The target was a ferritin/DPS domain-containing protein from Caudoviricetes, the tailed phages. Its site was a mostly helical surface with an adjoining loop, where small and nonpolar side chains lay among charged ones.

Target sequence: MVTIQEETAVKMRSLLASLTVFYQKTHVYHWDLVGRSFNQLHAFFEELYNEAVKNTDAVAERLRQANIRTNLSLTEAVRLSGVEDDVSAESDEEMVTDLIRSLAILTALQTEIFMEANDANDYVTADLMTQLTKQADFNSWFLTSWKENR

The starting design was a 69-residue minibinder that faced this site with its first and third helices: MSEERREFLSVFAEALEELHRLKFKGASKEEMEKVFEEYKKELEEFSKDPKLRKRVEYLIFYLENFVNQ

Predicted structure:
Amino acid sequence: MVTIQEETAVKMRSLLASLTVFYQKTHVYHWDLVGRSFNQLHAFFEELYNEAVKNTDAVAERLRQANIRTNLSLTEAVRLSGVEDDVSAESDEEMVTDLIRSLAILTALQTEIFMEANDANDYVTADLMTQLTKQADFNSWFLTSWKENR
Amino acid sequence: MSEERREFLSVFAEALEELHRLKFKGASKEEMEKVFEEYKKELEEFSKDPKLRKRVEYLIFYLENFVNQ
């Protein structure tokens, strides 16, 4: 049985919530996207929310390996999320700006969990956070490049 | 999540967003270090709350490494 410290488990639930909100936000932007970059961003947003689903599952399953229930209703996800439950962005630039901000919030949460897991010799959790942060960094670079080139 | 923690995360997010932008634009390491130092001071103000002190340290460490890549 895996042991995860209580403080770290709380942060992992917040990350799970944040990924859930990020998934929904990115999915909405995929549906509502308009603009000259439609084909490029429509495909990339689809990659983002599909990746978020896989990451959500990985975080949830790590908690379950430690015998920790997720109990994450949608109401709880909004309450616990560091990512804002706000889809008011209308333009492609506004959507991308909001997603860059959201990715930075995910990076912060993943970094905190990584450091605590390392301090506790939970290298499997730390490795998972590294994988998620690598993805967030790549996605931030992609969206920043798009925003700065437009 | 508490308002202070949301504000703390917001400052970190602003820092990382700006550093990504500077890397894309080919800013010098010296310019990126100056921006990092400005955000580091802002983040350090949150260390007045003992509950955030380690988190401040962790996120500053992340930004420092990001600049040095």

All structures and effects on binding described here were predicted by computer, and none was measured in a laboratory. Each step applied a pair of swaps to the incumbent, the best design up to that point.

Step 1 combined Glu14Asp and Lys25Arg in the binder's first helix. Glu14 had grazed target Arg101, and Lys25 had formed a salt bridge with target Glu148. The variant was predicted to keep roughly the affinity of the incumbent, which stayed in place. Asp14 gained a salt bridge to Arg101 and Arg25 preserved the one to Glu148, while binder Arg5 lost its bridge to target Glu112. The exchange of charge pairs apparently came out even.

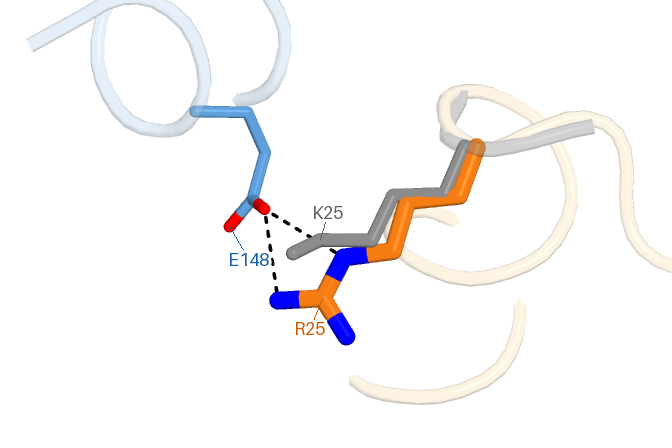
Lys25Arg beside target Glu148, with the old side chain in gray, the new one in orange and the target in blue. Dashes in these pictures mark polar contacts in a single prediction; only those that persist from model to model count as bonds in the text.

Step 2 paired Glu17Arg with Leu59Thr in the third helix. Glu17 had rested against target Ile100 and bridged to Arg101, while Leu59 had covered target Ala108 and Thr111. The swaps yielded a far looser predicted binder, and no reliable placement on the target emerged. Charge repulsion from Arg101 and the loss of nonpolar bulk were both plausible causes.

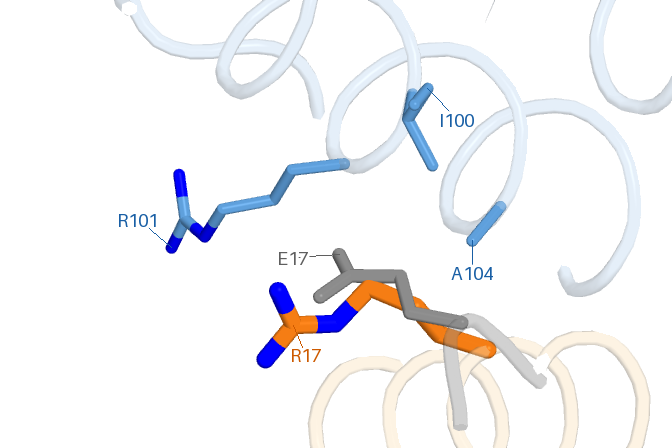
Glu17Arg with target Ile100, Arg101 and Ala104.

Step 3 tried Glu14Leu, at the edge of target Arg101, and Tyr62Gln, whose third-helix ring had lain across target Thr107, Thr111 and Thr133. The pair was predicted to be highly detrimental to binding. Leu14 found no lasting contact, and Gln62 reached only Thr107. A flexible amide probably could not cover the threonines as a broad ring had, although binder Glu17 also lost its packing against Arg101.

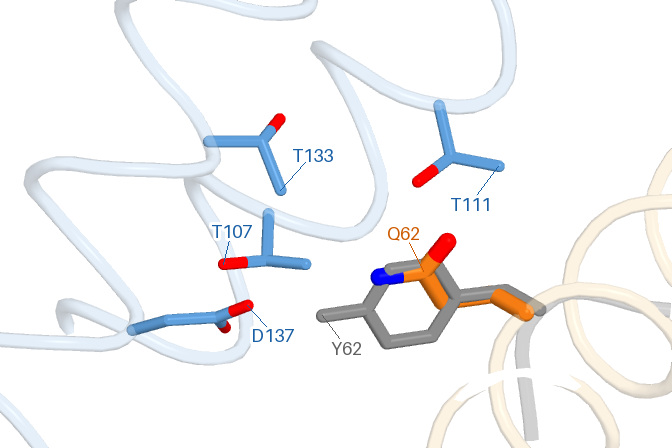
Tyr62Gln with target Thr107, Thr111, Thr133 and Asp137.

Step 4 made His20Phe and Tyr58Arg. His20 had touched target Ser140 and Thr144, and Tyr58 had leaned on target Glu112, Met115 and Glu116. Modelled binding deteriorated sharply. Phe20 lay against target Asp137, Ser140 and Trp141, and Arg58 formed salt bridges with target Glu116 and Asp119. These attractive contacts may have come at the expense of the fit elsewhere, since binder Phe12 left target Thr107.

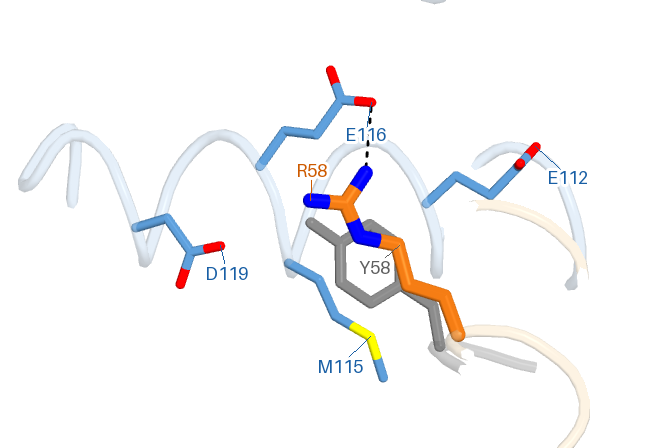
Tyr58Arg with target Glu112, Met115, Glu116 and Asp119.

Step 5 brought Arg6His and Leu59Gln. Arg6 had held the target loop through a hydrogen bond to the Ser81 backbone and a salt bridge to Glu84, and Leu59 had sat on target Ala108 and Thr111. The result was a steep decline in predicted binding. His6 scarcely reached Glu84, and Gln59 traded its packing for a hydrogen bond to target Glu112. As in step 2, a polar residue at binder position 59 looked ill suited to a methyl-bearing surface, but the lost loop contacts could also have mattered.

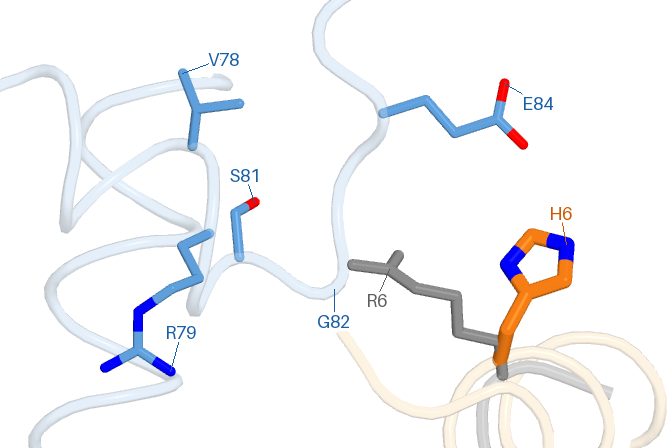
Arg6His with target Ser81, Gly82, Glu84 and their neighbours.

Step 6 joined Phe12Ile to Lys25Glu. Phe12, in the first helix, had pressed against target Thr107 and Ala108, and Lys25 had paired with target Glu148. The variant showed much poorer computed binding. Ile12 kept only Ala108, and Glu25 put a negative charge next to Glu148. Reduced packing and repulsion could each have contributed.

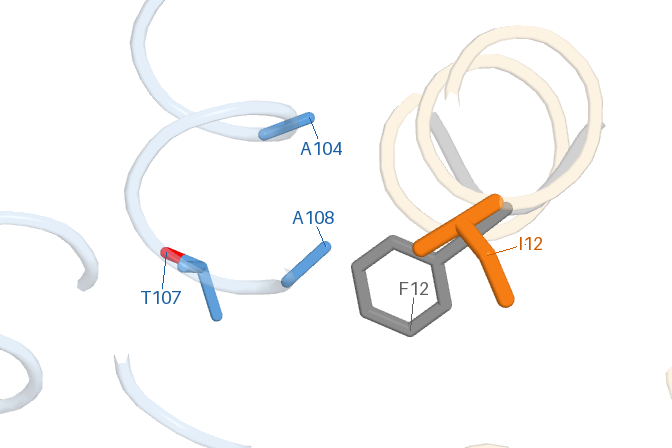
Phe12Ile with target Ala104, Thr107 and Ala108.

Step 7 made Leu9Met and Ala13Ile, a helical turn apart. Leu9 had brushed target Ile105, Ala108, Leu109 and Glu112, while Ala13 had nestled against target Arg101 and Ile105. The variant was expected to lose affinity. Met9 settled on Ala108 and Ile13 added target Ala104, but binder Met1, Arg5 and Arg6 lost interactions with target Gly82, Glu112 and Glu84, respectively. Extra bulk may have eased the start of the helix away from the target.

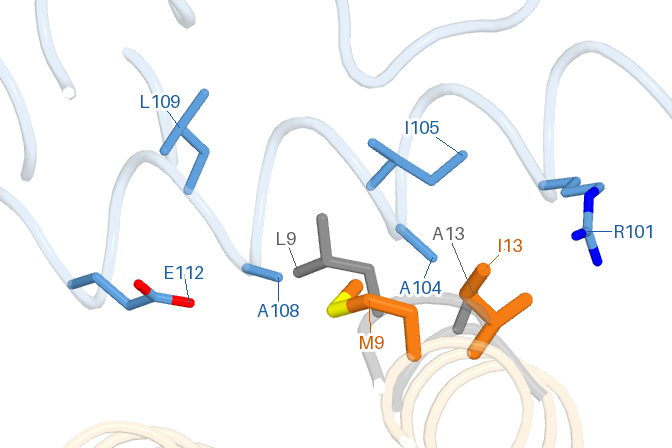
Ala13Ile and Leu9Met with target Arg101, Ala104, Ile105, Ala108, Leu109 and Glu112.

Step 8 repeated Leu9Met at that lightly engaged position, now with Glu17Gln, where the glutamate had contacted target Ile100 and Arg101. This yielded a looser binder in the prediction. Met9 fitted against target Ile105, Ala108 and Leu109, but Gln17 gave up both the salt bridge and the packing with Arg101, a plausible cost. The methionine could not be cleared either, as both variants carrying it separated binder Met1 from target Gly82.

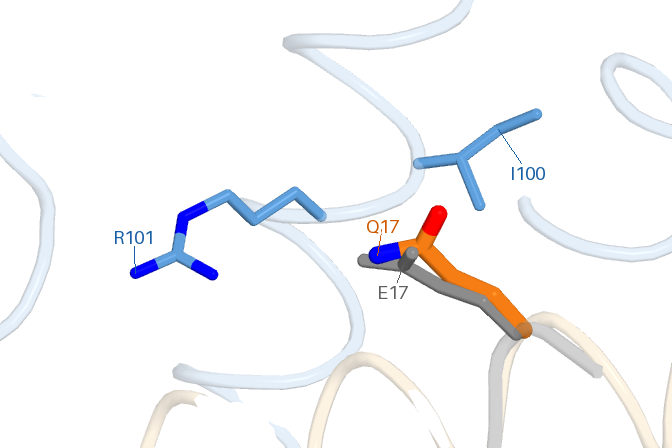
Glu17Gln with target Ile100 and Arg101.

Step 9 combined Glu14Asp, on the fringe of target Arg101, with Tyr62Phe, over target Thr107, Thr111 and Thr133. The pair was predicted to be about neutral for binding and was not carried forward. Asp14 again bridged to Arg101, and Phe62 covered the same threonines as tyrosine. The useful part of binder Tyr62 therefore seemed to be its ring rather than its hydroxyl.

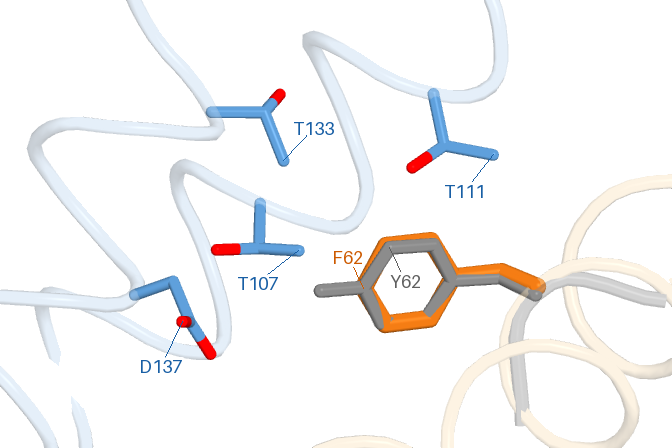
Tyr62Phe with target Thr107, Thr111, Thr133 and Asp137.

Step 10 changed two neighbours, Phe12His and Ala13Leu. Phe12 had covered target Thr107 and Ala108, and Ala13 had met target Arg101 and Ile105. Computed binding deteriorated greatly, and the complex was too uncertain for its contacts to be read. A smaller, polar ring may have packed poorly, or leucine may have crowded a space that suited alanine.

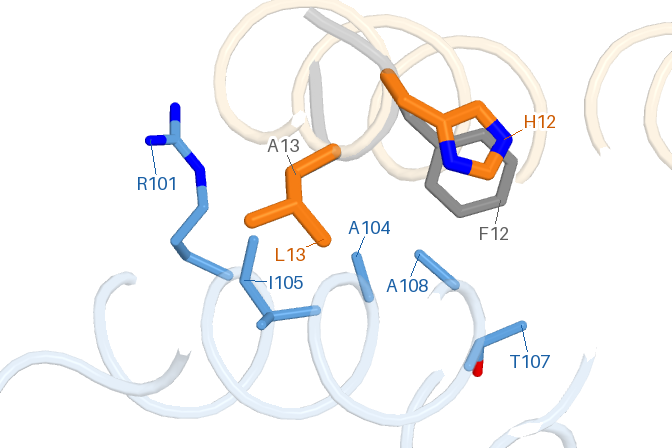
Ala13Leu and Phe12His, overlaid on the incumbent's pose, with target Arg101, Ala104, Ile105, Thr107 and Ala108.

Step 11 tried Phe12Ala, removing the ring from target Thr107 and Ala108, and Phe66Arg, late in the third helix, where phenylalanine had only skimmed target Asp137. What followed was a large decline in modelled binding. Arg66 gained a salt bridge to Asp137, but Ala12 hardly met Ala108. Binder Leu59 also came off target Thr111, and binder Tyr62 off target Thr133. New polar contacts apparently could not make up for thinner central packing.

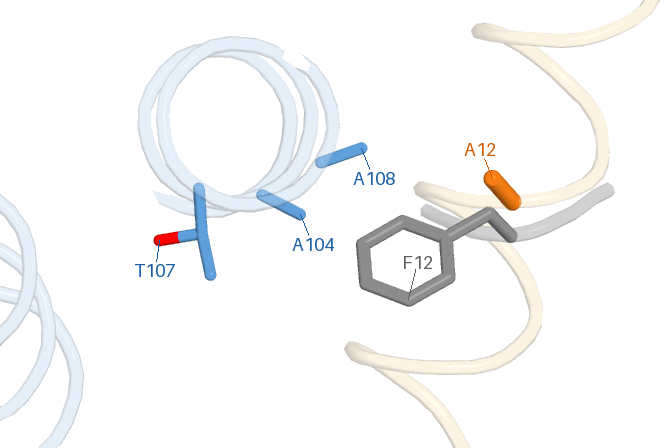
Phe12Ala with target Ala104, Thr107 and Ala108.

Step 12 paired Leu9His with Tyr62Phe. Leu9 had lain loosely near target Ala108 and Leu109, and Tyr62 on the target's threonine patch. The variant showed essentially unchanged predicted binding, so the starting design remained the incumbent. His9 packed against Ala108 and Leu109 and hydrogen-bonded to target Glu112, while Phe62 held the patch. Any gain may have been offset by the salt bridges that binder Arg5 and Arg6 lost.

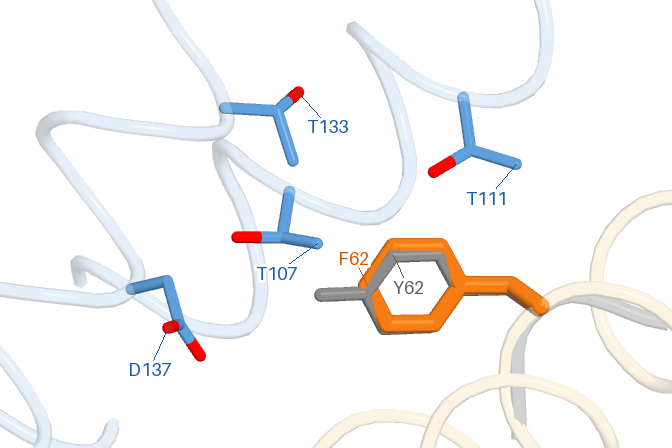
Tyr62Phe among target Thr107, Thr111, Thr133 and Asp137.

Step 13 made Val11Thr and Phe24Val. Val11 had no stable contact with the target, and Phe24, at the far end of the first helix, had touched target Ser145, Glu148 and Asn149. The variant was predicted to gain affinity and became the incumbent, with both swaps carried forward. Thr11 likewise made no stable contact. Val24 sat on target Thr144, Ser145 and Glu148, while binder Lys25 lost its bridge to Glu148. The compact valine perhaps fitted the target helix more snugly, though an indirect effect of Thr11 could not be excluded.

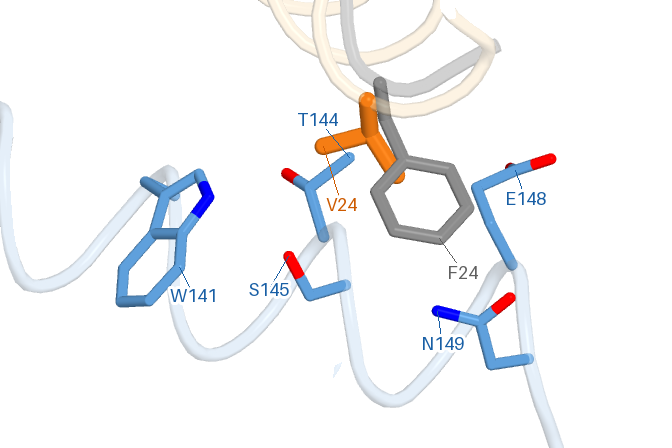
Phe24Val with target Trp141, Thr144, Ser145, Glu148 and Asn149.

Step 14 applied Ser10Glu and Tyr58Asn. In the new incumbent, Ser10 had hydrogen-bonded to target Arg101, and Tyr58 had spanned target Glu112, Met115 and Glu116 with a hydrogen bond to Asp119. The swaps yielded a looser modelled binder. Glu10 lost the hydrogen bond and lay near the like-charged target Glu84, and Asn58 retained only Met115. Either the repulsion or the missing ring could have accounted for the drop.

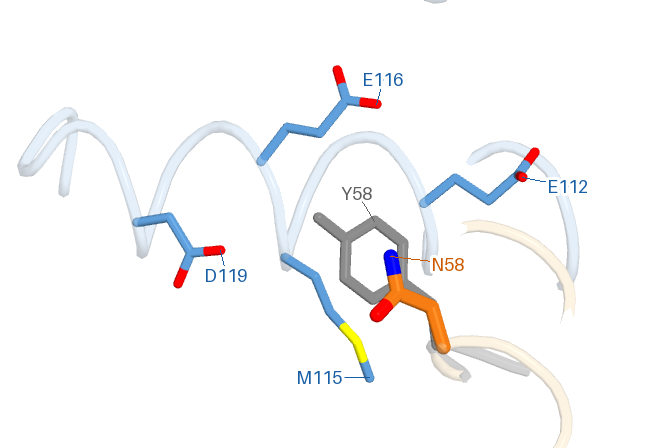
Tyr58Asn with target Glu112, Met115, Glu116 and Asp119.

Step 15 combined Phe12Val, over target Thr107 and Ala108, with Phe66Tyr, at the margin of target Asp137. The pair was predicted to be detrimental to binding. Val12 touched Ala108 alone, Tyr66 made no consistent contact, and binder His20 slipped off target Ser140. Valine was probably too short to replace the ring.

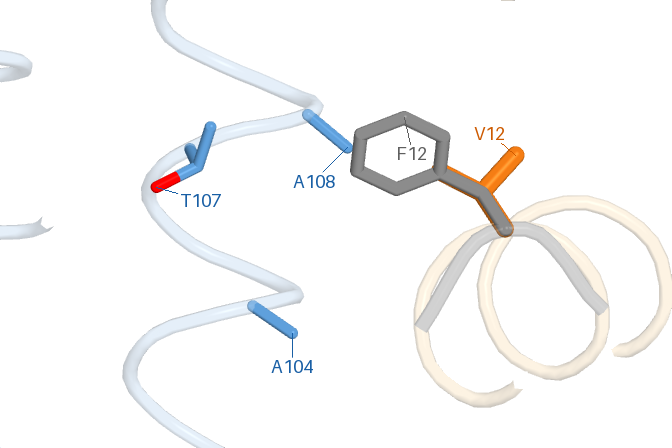
Phe12Val with target Ala104, Thr107 and Ala108.

Step 16 made Phe12Leu and Phe61Met. The first ring had rested on target Thr107 and Ala108, and the second, in the third helix, on target Met115. Predicted binding deteriorated markedly. Leu12 kept only Ala108, and Met61 had no steady partner. Either swap could have been responsible, but every aliphatic replacement of Phe12 had lost Thr107, suggesting that shape mattered there as well as hydrophobicity.

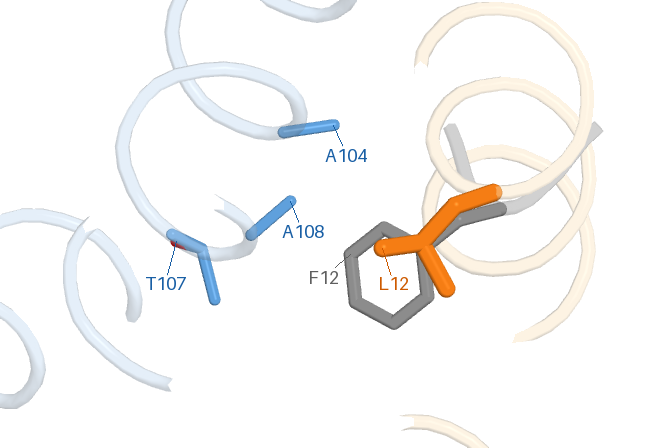
Phe12Leu with target Ala104, Thr107 and Ala108.

Step 17 brought Ser10His and Arg55Asp. Ser10 had offered a hydrogen bond to target Arg101. Arg55, in the third helix, had bridged to target Glu112 while lying close to the positive target Lys11. The result was an improvement in predicted binding, and this variant became the incumbent. His10 hydrogen-bonded to target Glu84 and Arg101 and packed against Arg101 and Ile105. Asp55 formed a salt bridge with Lys11, although it sat near the negative target Glu112 and Glu116. Binder Ala13 and Leu59 also gained packing. Histidine's ability to donate and accept hydrogen bonds and the charge reversal opposite Lys11 were both credible explanations, and neither was tested alone.

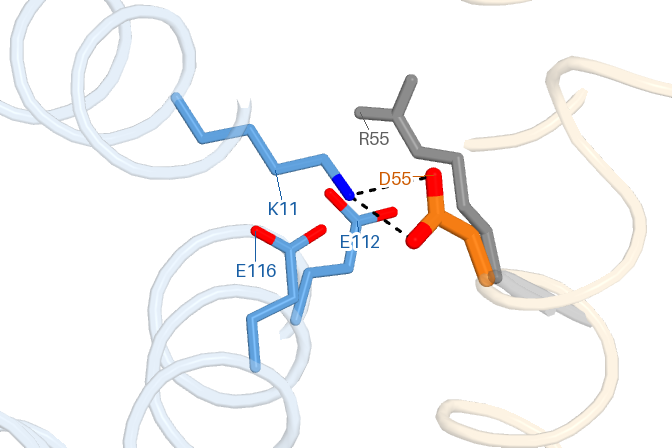
Arg55Asp with target Lys11, Glu112 and Glu116.

Step 18 tried Glu17Ile and Lys25Arg. Glu17 had lain against target Ile100 and Arg101, bridging to the latter, and Lys25 by then only grazed target Glu148. The variant showed about the same computed binding and was not adopted. Ile17 kept the packing on both residues without the salt bridge, and Arg25 bridged to Glu148, while binder His10 and Ala13 shed some packing. Set beside step 8, this hinted that contact with Arg101 mattered more than charge at binder position 17, unless Arg25 had masked a loss.

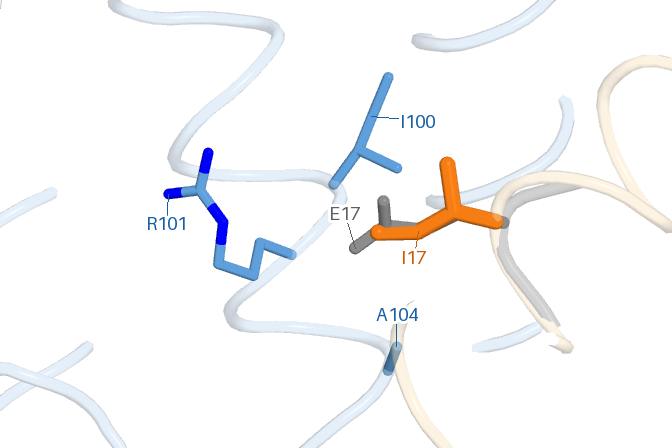
Glu17Ile with target Ile100, Arg101 and Ala104.

The best design was the incumbent from step 17, carrying Ser10His, Val11Thr, Phe24Val and Arg55Asp. Its interface was modelled with confidence, and it was predicted to bind far better than the starting design.

Final sequence: MSEERREFLHTFAEALEELHRLKVKGASKEEMEKVFEEYKKELEEFSKDPKLRKDVEYLIFYLENFVNQ

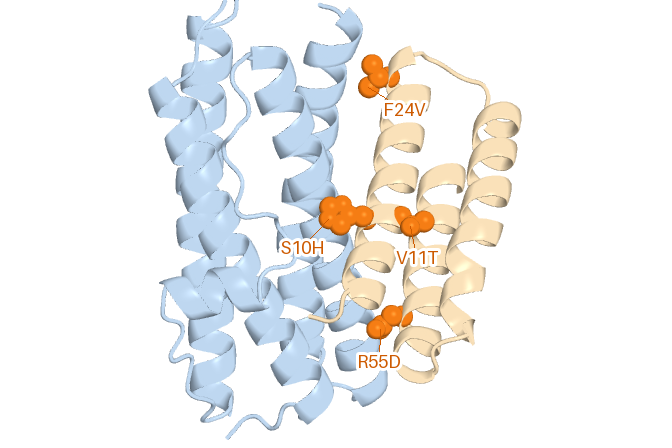
The final complex, with the target in pale blue, the binder in pale orange and the side chains changed from the start as orange spheres.

Overall, the predictions favored a nonpolar centre over the target helix running from Ala104 to Met115, with the caution that swaps always came in pairs. On the binder, that meant Phe12 on target Thr107 and Ala108, a small Ala13, and Leu59 on target Ala108 and Thr111, alongside Leu16, which was never varied. They also favored aromatic rings along the third helix: Tyr58 and Phe61 around target Met115, and either tyrosine or phenylalanine at position 62 over the target's threonines.

Around that centre, the preferred binder had His10 linking target Glu84 and Arg101, Arg6 at the target loop, a compact Val24 near target Thr144, and Asp55 facing target Lys11. Binder position 17 accepted glutamate or isoleucine, both of which packed against target Arg101. The changes to avoid, by these predictions, were smaller or polar replacements for Phe12, bulk at position 13, polar residues at 59, loss of the third-helix rings at 58, 61 or 62, and acids opposite target Glu84 or Glu148. Added salt bridges at the rim did not rescue predicted binding when the central packing gave way.